# Antibody Fv variants against Chloroflexus aurantiacus acyl carrier protein

The starting design is an antibody Fv that sits against an acidic, largely helical surface of the acyl carrier protein from Chloroflexus aurantiacus. All structures and binding outcomes here come from computation, not experiment.

Target: MASPEMEERLRKIIVDQLGVEPEQVVPSASFTKDLNADSLDLVELIMSIEEEFGVEISDEEAEKIQTVADALNYLETHQSNE

Starting design: VH: QVQLQQSGPRLVRPSQTLSLTCAISGDSDPSYIPTWSWIRQSPSRGLEWLGRTFYVRRWYNDYAVSVKSRITVNPDTSRNQFTLQLNSVTPEDTALYYCARSLAERSGNGLGDFDYWGQGTLVTVSS VL: QSALTQPASVSGSPGQSITISCTGTSSDVRNLHNVNWYQQHPDKAPKVLLYEFSKRASGVSSRFSGSKSGNTASLTISGLQAEDQADYHCSSLAGDDVVVFGGGTKLTVL

A model of the two together, with the target as the first chain:
């Protein structure tokens, strides 16, 4: 389960990168359909997540990250070694 | 200042491949990520965005759904150019073709989508 | 068909103000995003006027202003001049199609 601190840090990145309201950033929100990200936005978002959380996300892994919950689940399962 | 100069054939026969080149010159601000697009215009369909290429650690492409099966946009970094290939053309592909640049709007520095356009190339698809 | 609806034509007299609308008409643009406005004179490439609904591009007169209300973006041209006679296009981000354009509006200055 992602920590409240991890959720808030992720929310801030999403708000800043996509120009959405914090209230829109709910776990079920789809980046492309609910937050209207295009592919450039998604590439930049993934890079910002990698930098903030010290992780490396492969292209295959990034394709599976479609919702805010997907991003949180990825971070929870991949951040513990750092 | 950026300039976009287009080249390519003006007449293409049905079922052939339409190929256009856009040469990029001038200075750009390295703080922004440019995207390089092809857009066409016809009297019946107006302006249509066709596709783009951009570089973030590697090259990516996006293509409009209507042409996705037939289009390729390729960068040529050695010549500072990018190209359009549109396969299997029909007379409905007759249009004025533009290349155009867009920058990411993260900084709010007054740059808009498609801020530089090529001069346009009228391509006729006819027997 | 275009996912963004614009009126086909609008007219005004020198010195008047006019407004051109751009309305999302499909699920792909139900919520307008990053609406831009372009001016196009005959035989010329489009020129960006406004981006992100209302921000003026460099060198664009303050006579051009933009707004958004619900699923409609608007371009307002105040103090109409003869050289404003042109075609005007809007665009929006549109989910999987990345960018879509409206059908265009021909402005006639009488």
């Amino acid at each position: 389960m992602a920590s409240p601190e991890m959720e808030e840090r992720l929310r801030k990145i999403i708000v800043d990168q996509l120009g959405v309201e914090p209230e829109q950033v709910v776990p079920s929100a789809s980046f492309t359909k609910d937050l209207n990200a295009d592919s450039l936005d998604l590439v930049e978002l993934i890079m910002s997540i990698e930098e903030e959380f010290g992780v490396e996300i492969s292209d295959e892994e990034a394709e599976k990250i479609q919702t805010v919950a997907d991003a949180l689940n990825y971070l929870e399962t991949h951040q513990s070694n750092e | 200042q950026v300039q976009l100069q287009q080249s390519g054939p003006r007449l293409v026969r049905p079922s052939q491949t339409l190929s256009l080149t856009c040469a990029i010159s001038g200075d750009s601000d390295p703080s922004y990520i440019p995207t390089w697009s092809w857009i066409r215009q016809s009297p019946s369909r107006g302006l249509e965005w066709l596709g783009r290429t951009f570089y973030v650690r590697r090259w990516y492409n996006d293509y409009a759904v209507s042409v996705k099966s037939r289009i390729t946009v390729n960068p040529d970094t050695s010549r500072n150019q990018f190209t359009l290939q549109l396969n299997s053309v029909t007379p409905e592909d007759t249009a004025l073709y533009y290349c155009a640049r867009s920058l990411a709007e993260r900084s709010g520095n007054g740059l808009g989508d498609f801020d530089y356009w090529g001069q346009g190339t009228l391509v006729t698809v006819s027997s | 068909q275009s996912a963004l609806t614009q009126p086909a034509s609008v007219s005004g007299s020198p010195g008047q103000s006019i407004t051109i609308s751009c309305t999302g008409t499909s699920s792909d643009v139900r919520n307008l995003h990053n609406v831009n406005w372009y001016q196009q004179h005959p035989d010329k490439a489009p020129k960006v006027l406004l981006y992100e609904f209302s921000k003026r591009a460099s060198g664009v007169s303050s006579r051009f202003s933009g707004s958004k209300s619900g699923n409609t973006a608007s371009l307002t041209i105040s103090g109409l001049q003869a050289e404003d006679q042109a075609d005007y296009h809007c665009s929006s981000l549109a989910g999987d199609d990345v960018v879509v354009f409206g059908g265009g509006t021909k402005l006639t200055v009488l």

Binder residues carry the prefix H: (heavy chain) or L: (light chain), and unprefixed residues belong to the target. Numbering is sequential along each chain.

CDR-H2 supplies most of the starting interface. H:Arg52, H:Arg57 and H:Arg58 form salt bridges with Asp38, Glu50 and Asp59, respectively. H:Phe54 lies against Ser39 and Leu40, H:Val56 against Val43 and Met47, and H:Tyr60 against Val43. Elsewhere, H:Asp62 hydrogen-bonds to Ser39, L:His33 hydrogen-bonds to Asn36, and L:Asp96 pairs with Lys33. Each design is made from, and compared with, the best one so far, called the baseline.

## H:Arg57Lys

If the binder is given H:Arg57Lys, it will likely bind the target about as well as before. Lysine preserves the salt bridge from CDR-H2 to Glu50, suggesting that either long, positive side chain can serve here. The baseline keeps arginine.

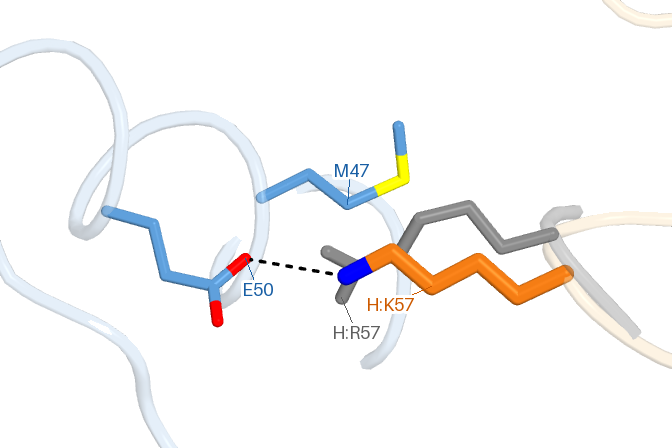
H:Arg57Lys is shown with the old side chain in gray, the new one in orange, and target residues Met47 and Glu50 in blue. The close-ups each come from a single predicted structure, whose polar contacts are dashed; the discussion ignores those that don't recur across predictions.

## H:Arg52Leu

In the model, H:Arg52Leu renders the binder less sticky toward the target. Leucine has no charge with which to replace the salt bridge to Asp38, a plausible cause, although the variant cannot be placed reliably on the target. Arginine stays.

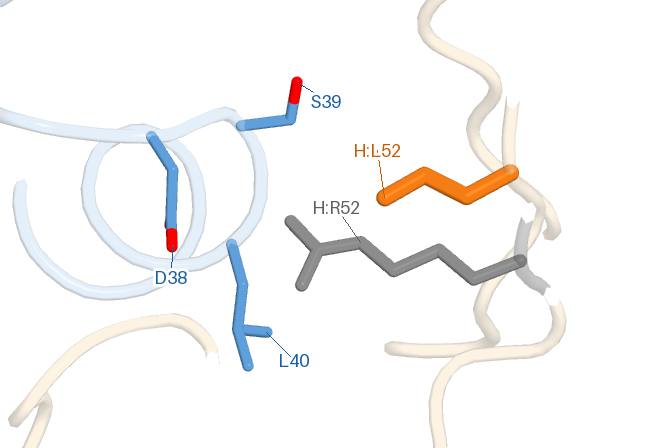
H:Arg52Leu is shown with Asp38, Ser39 and Leu40.

## H:Arg106Gln

H:Arg106Gln, in CDR-H3, is predicted to be binding-neutral. Both side chains only graze Gln17 and Glu44, so the charge appears to contribute little in this pose. The mutation is not kept.

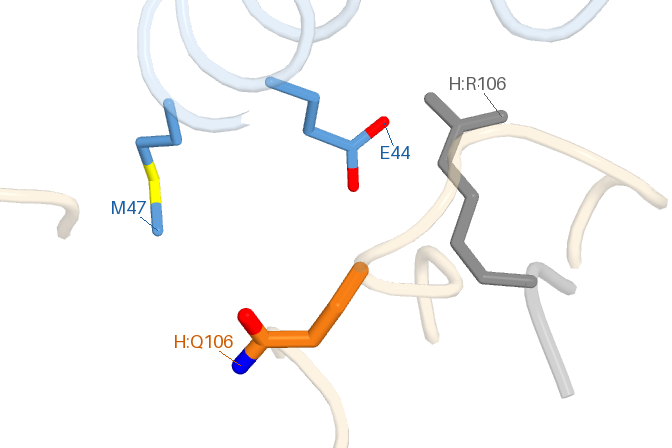
H:Arg106Gln is shown near Glu44 and Met47, with the old binder laid onto the new pose.

## H:Tyr60Asn

With H:Tyr60Asn, the binder will likely bind the target worse. The tyrosine in CDR-H2 rests on Val43, and a small, polar asparagine is probably a poor cover for that nonpolar surface. The new pose is uncertain, and the baseline stands.

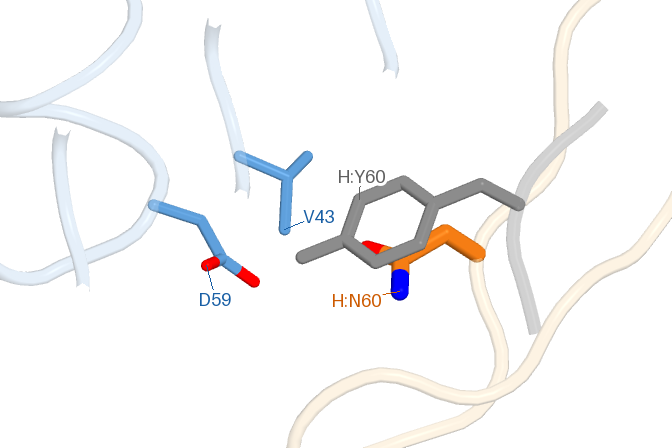
H:Tyr60Asn is shown with Val43 and Asp59.

## H:Gly110Thr

As modelled, H:Gly110Thr makes the binder stickier toward the target. The CDR-H3 glycine has no lasting contact, whereas threonine hydrogen-bonds to Glu44. The pose also shifts, and H:Ile33 of CDR-H1 comes to lie against Leu40, so the benefit may reflect both the new bond and the new seating. This design becomes the baseline.

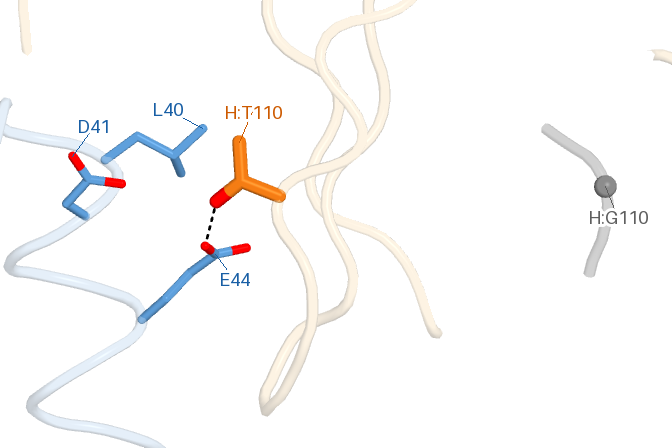
H:Gly110Thr is shown with Leu40, Asp41 and Glu44, with the old binder laid onto the new pose.

## H:Ala104Lys, H:Glu105Lys and H:Ser107Gly

Together, H:Ala104Lys, H:Glu105Lys and H:Ser107Gly are a large predicted gain for binding. H:Lys104 retains alanine's contact with Leu40, lies along Glu44, and forms salt bridges with Asp41 and Glu44. H:Lys105 only brushes Glu44, as the glutamate does. The hydrogen bond from H:Ser107 to Glu51 gives way to one from the glycine backbone to Glu44. The pose shifts again, bringing H:Arg57 against Met47 and H:Asn109 against Leu18.

A more positive CDR-H3 plausibly suits this acidic helix, but the effect cannot be assigned to any single mutation. All three are carried into the new baseline.

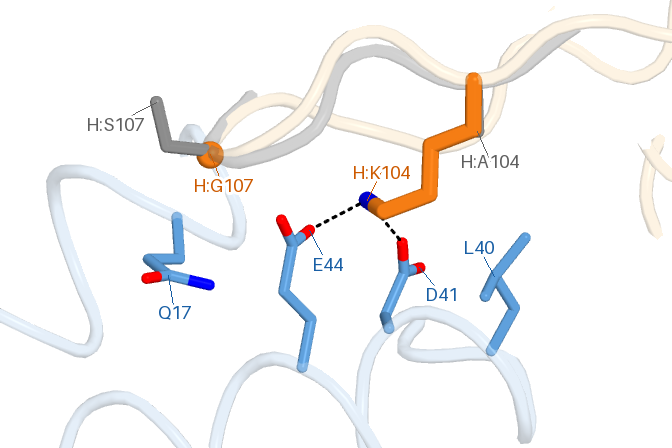
H:Ala104Lys and H:Ser107Gly are shown with Gln17, Leu40, Asp41 and Glu44, with the old binder laid onto the new pose.

## H:Arg57Ile

Given H:Arg57Ile, the binder is expected to bind worse. Isoleucine maintains the contact with Met47 but cannot pair with Glu50. The baseline's hydrogen bond from H:Arg52 to Ser39 also disappears, as does the contact of H:Asn109 with Leu18. Nonpolar contact alone seems insufficient here, and arginine is retained.

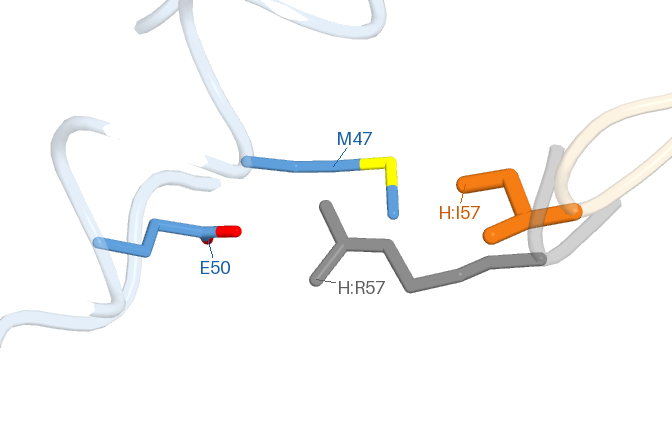
H:Arg57Ile is shown with Met47 and Glu50.

## H:Arg57Val

H:Arg57Val leaves the modelled binder less sticky. Valine holds neither Met47 nor Glu50 and is not adopted. Taken with the lysine and isoleucine designs, this suggests that the position needs both reach and positive charge.

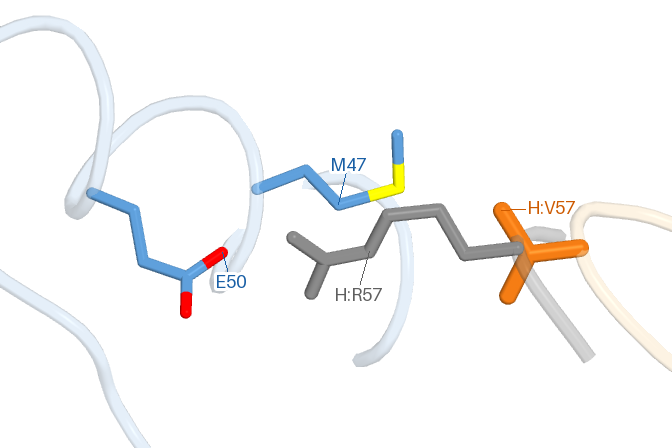
H:Arg57Val is shown with Met47 and Glu50.

## H:Arg106Asn

H:Arg106Asn is a computed loss for binding. Either residue makes only glancing contact with Glu44, so the contacts do not explain the result. Glutamine is tolerated here in the starting design, but that comparison differs in both side chain and pose. The baseline is unchanged.

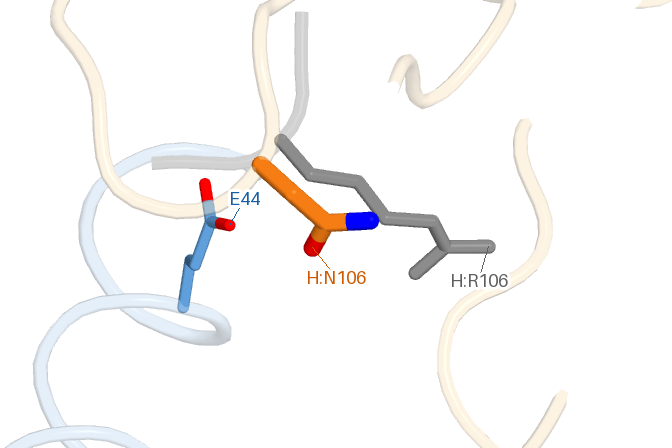
H:Arg106Asn is shown with Glu44.

## H:Arg58Glu

If the binder receives H:Arg58Glu, it is expected to bind much as the baseline does. The mutation replaces a salt bridge from CDR-H2 to Asp59 with a close approach of negative charges. Tolerance of this reversal implies that the pairing contributes little, as is common for salt bridges open to water. The mutation is not carried forward.

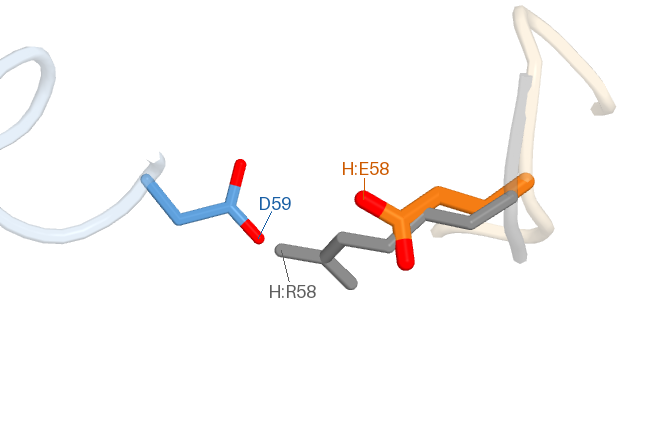
H:Arg58Glu is shown with Asp59.

## H:Arg52Gln, H:Val56Trp and H:Asn109Tyr

In the prediction, H:Arg52Gln, H:Val56Trp and H:Asn109Tyr render the binder far less sticky. Glutamine removes the charge that pairs with Asp38, while bulky rings replace the valine on Val43 and Met47 and the asparagine on Leu18. Lost charge and crowding are both possible causes, but no dependable pose emerges and the effects cannot be separated. None of the mutations is kept.

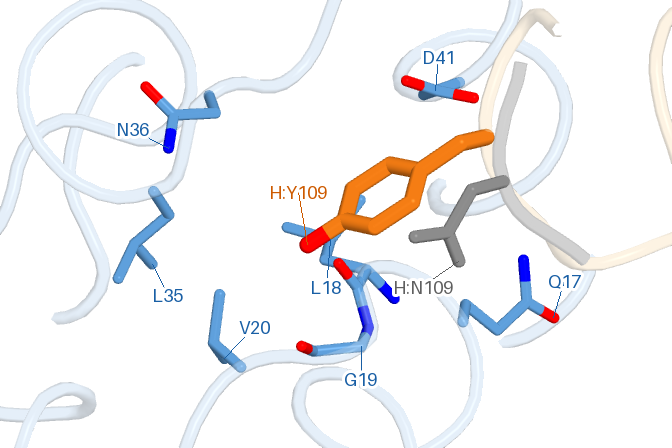
H:Asn109Tyr is shown near Gln17, Leu18, Leu35 and Asn36, with the variant laid onto the earlier design's pose.

## H:Phe54Leu, H:Arg57Tyr and H:Asn109Gln

The combination of H:Phe54Leu, H:Arg57Tyr and H:Asn109Gln is a large predicted loss for binding. It removes the aromatic ring on Leu40 and the charge facing Glu50, and it lengthens the amide beside Leu18. The outcome agrees with the other uncharged replacements of H:Arg57, although any of the three mutations could contribute and the new contacts are unresolved. The baseline stands.

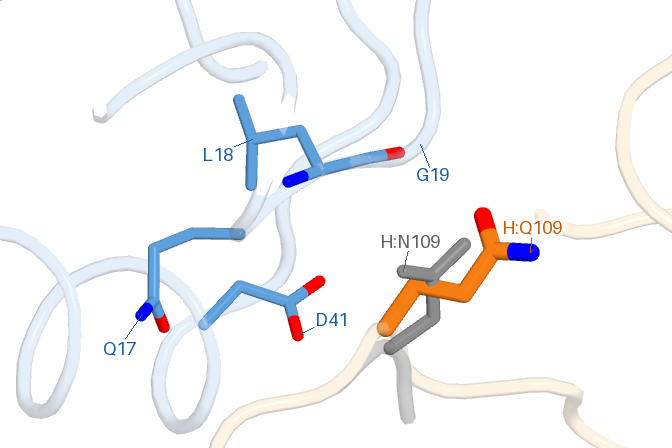
H:Asn109Gln is shown with Gln17, Leu18, Gly19 and Asp41.

## H:Arg52Val

With H:Arg52Val, the binder is expected to bind far worse. Arginine engages Asp38 and Ser39, whereas valine finds no stable partner. H:Phe54 and H:Asp62 settle against Ser39, but CDR-H3 loses the H:Lys104 salt bridge to Glu44, the H:Asn109 contact with Leu18, and the hydrogen bond that H:Thr110 makes to Asp41 in the baseline. The arginine thus appears to help seat the neighbouring loop, and it is retained.

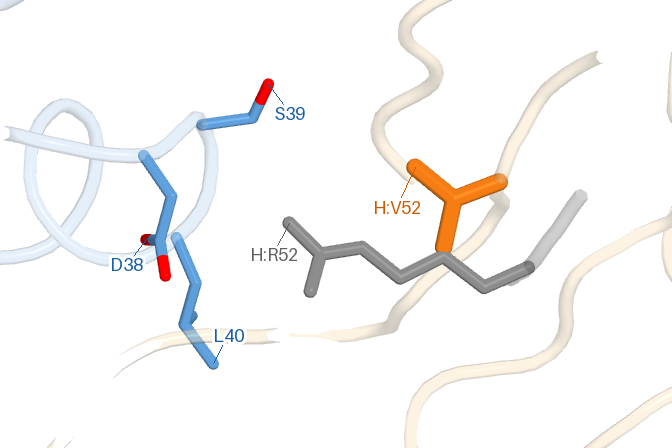
H:Arg52Val is shown with Asp38, Ser39 and Leu40.

## H:Ile33Val, H:Lys104His and H:Gly108Ala

H:Ile33Val, H:Lys104His and H:Gly108Ala together make the binder less sticky in the model. Where isoleucine rests on Leu40, the shorter valine only skims Leu40 and Glu44. Histidine keeps the Leu40 contact but offers a hydrogen bond to Asp41 in place of lysine's salt bridges. H:Ala108, like the glycine, stays at the fringe of the interface. Looser packing and reduced charge may both matter, and the set is not adopted.

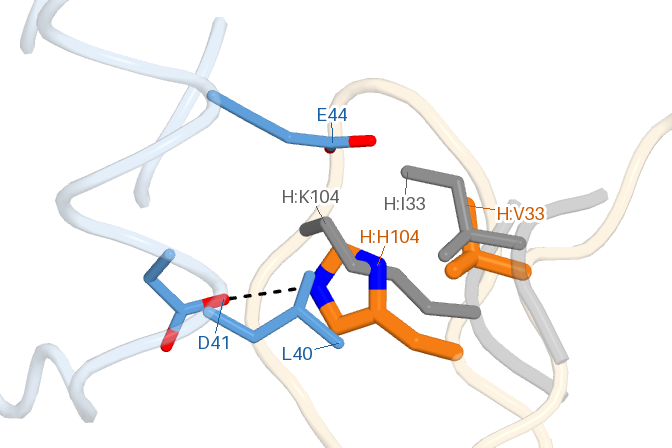
H:Lys104His and H:Ile33Val are shown with Leu40, Asp41 and Glu44.

## H:Tyr60Arg

H:Tyr60Arg is computed to be binding-neutral. Arginine preserves the contact with Val43 and adds a salt bridge to Asp59. Alongside the asparagine design, this suggests that reaching Val43 matters more than having a ring, and pairing with Asp59 again seems to count for little. Tyrosine stays.

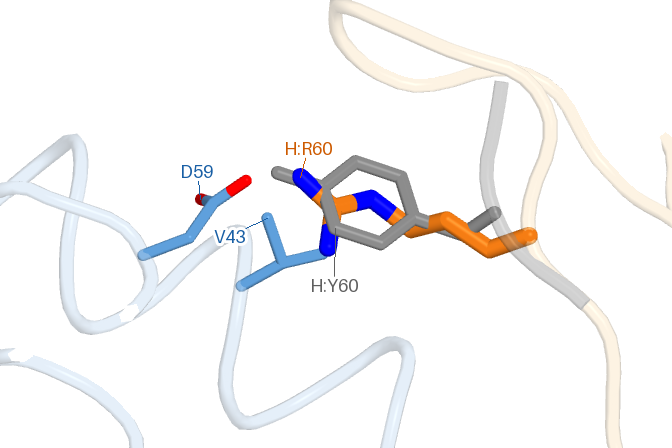
H:Tyr60Arg is shown with Val43 and Asp59.

## H:Asn109Arg

If the binder is given H:Asn109Arg, it is predicted to bind better. Arginine keeps the CDR-H3 contact with Leu18, extends against Asn36, and hydrogen-bonds to the backbone of Leu18, Leu35 and Asn36. Its long side chain probably delivers hydrogen-bond donors to carbonyl oxygens that asparagine cannot reach. This design becomes the baseline.

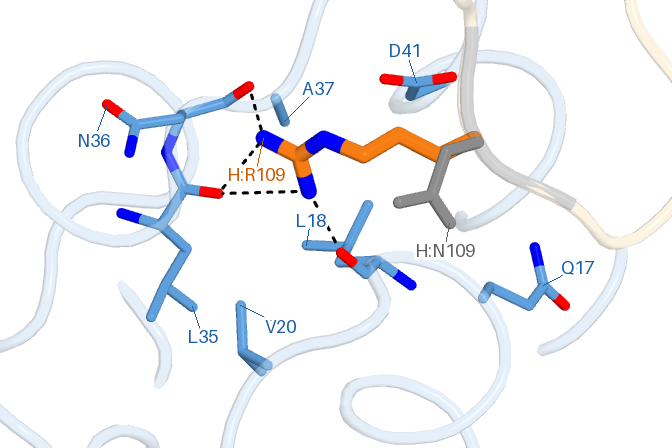
H:Asn109Arg is shown among target residues including Leu18, Leu35 and Asn36.

## H:Arg58Lys, H:Leu111Lys and L:Arg30Glu

As modelled, H:Arg58Lys, H:Leu111Lys and L:Arg30Glu leave the binder about as sticky as before. H:Lys58 maintains the salt bridge to Asp59. The other positions, in CDR-H3 and CDR-L1, make no persistent target contact before or after, which may explain the tolerance. The baseline is retained.

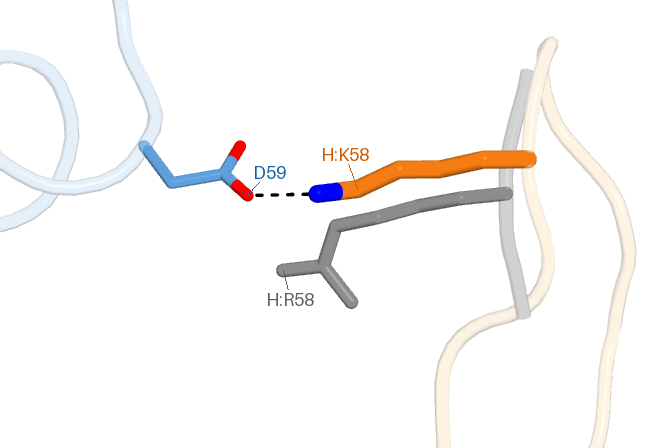
H:Arg58Lys is shown with Asp59.

## The best design

The highest-ranked design carries H:Ala104Lys, H:Glu105Lys, H:Ser107Gly, H:Asn109Arg and H:Gly110Thr, all in CDR-H3. It is predicted to bind far better than the starting design, and its interface is modelled with confidence.

Final design: VH: QVQLQQSGPRLVRPSQTLSLTCAISGDSDPSYIPTWSWIRQSPSRGLEWLGRTFYVRRWYNDYAVSVKSRITVNPDTSRNQFTLQLNSVTPEDTALYYCARSLKKRGGRTLGDFDYWGQGTLVTVSS VL: QSALTQPASVSGSPGQSITISCTGTSSDVRNLHNVNWYQQHPDKAPKVLLYEFSKRASGVSSRFSGSKSGNTASLTISGLQAEDQADYHCSSLAGDDVVVFGGGTKLTVL

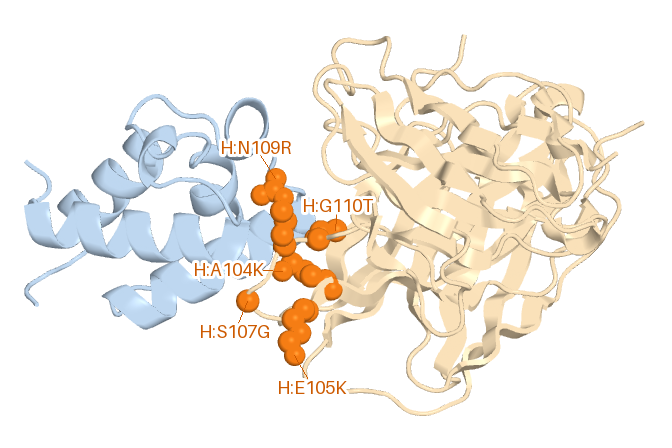
The whole final complex is shown with the target in pale blue, the binder in pale orange, and the side chains that differ from the start as orange spheres.

## What this target wants from a binder

The predictions favor nonpolar cover over Leu40, Val43 and Met47, bordered by long, positive side chains that meet Asp38, Asp41, Glu44 and Glu50. In CDR-H2, this means arginine at H:52, arginine or lysine at H:57, and a side chain at H:60 long enough to lie on Val43. H:Ile33, H:Phe54 and H:Val56 complete the cover, although none is varied alone.

In CDR-H3, the predictions favor arginine at H:109 to reach the target backbone and threonine at H:110 to hydrogen-bond with the acidic helix. H:Lys104, H:Lys105 and H:Gly107 are favored as a set, with H:Lys104 forming the salt bridges.

The modelled losses argue against uncharged replacements at H:52 and H:57, and against asparagine at H:60 or H:106. Positive charge is not equally useful everywhere: adding or removing a salt bridge to Asp59 leaves predicted binding about the same.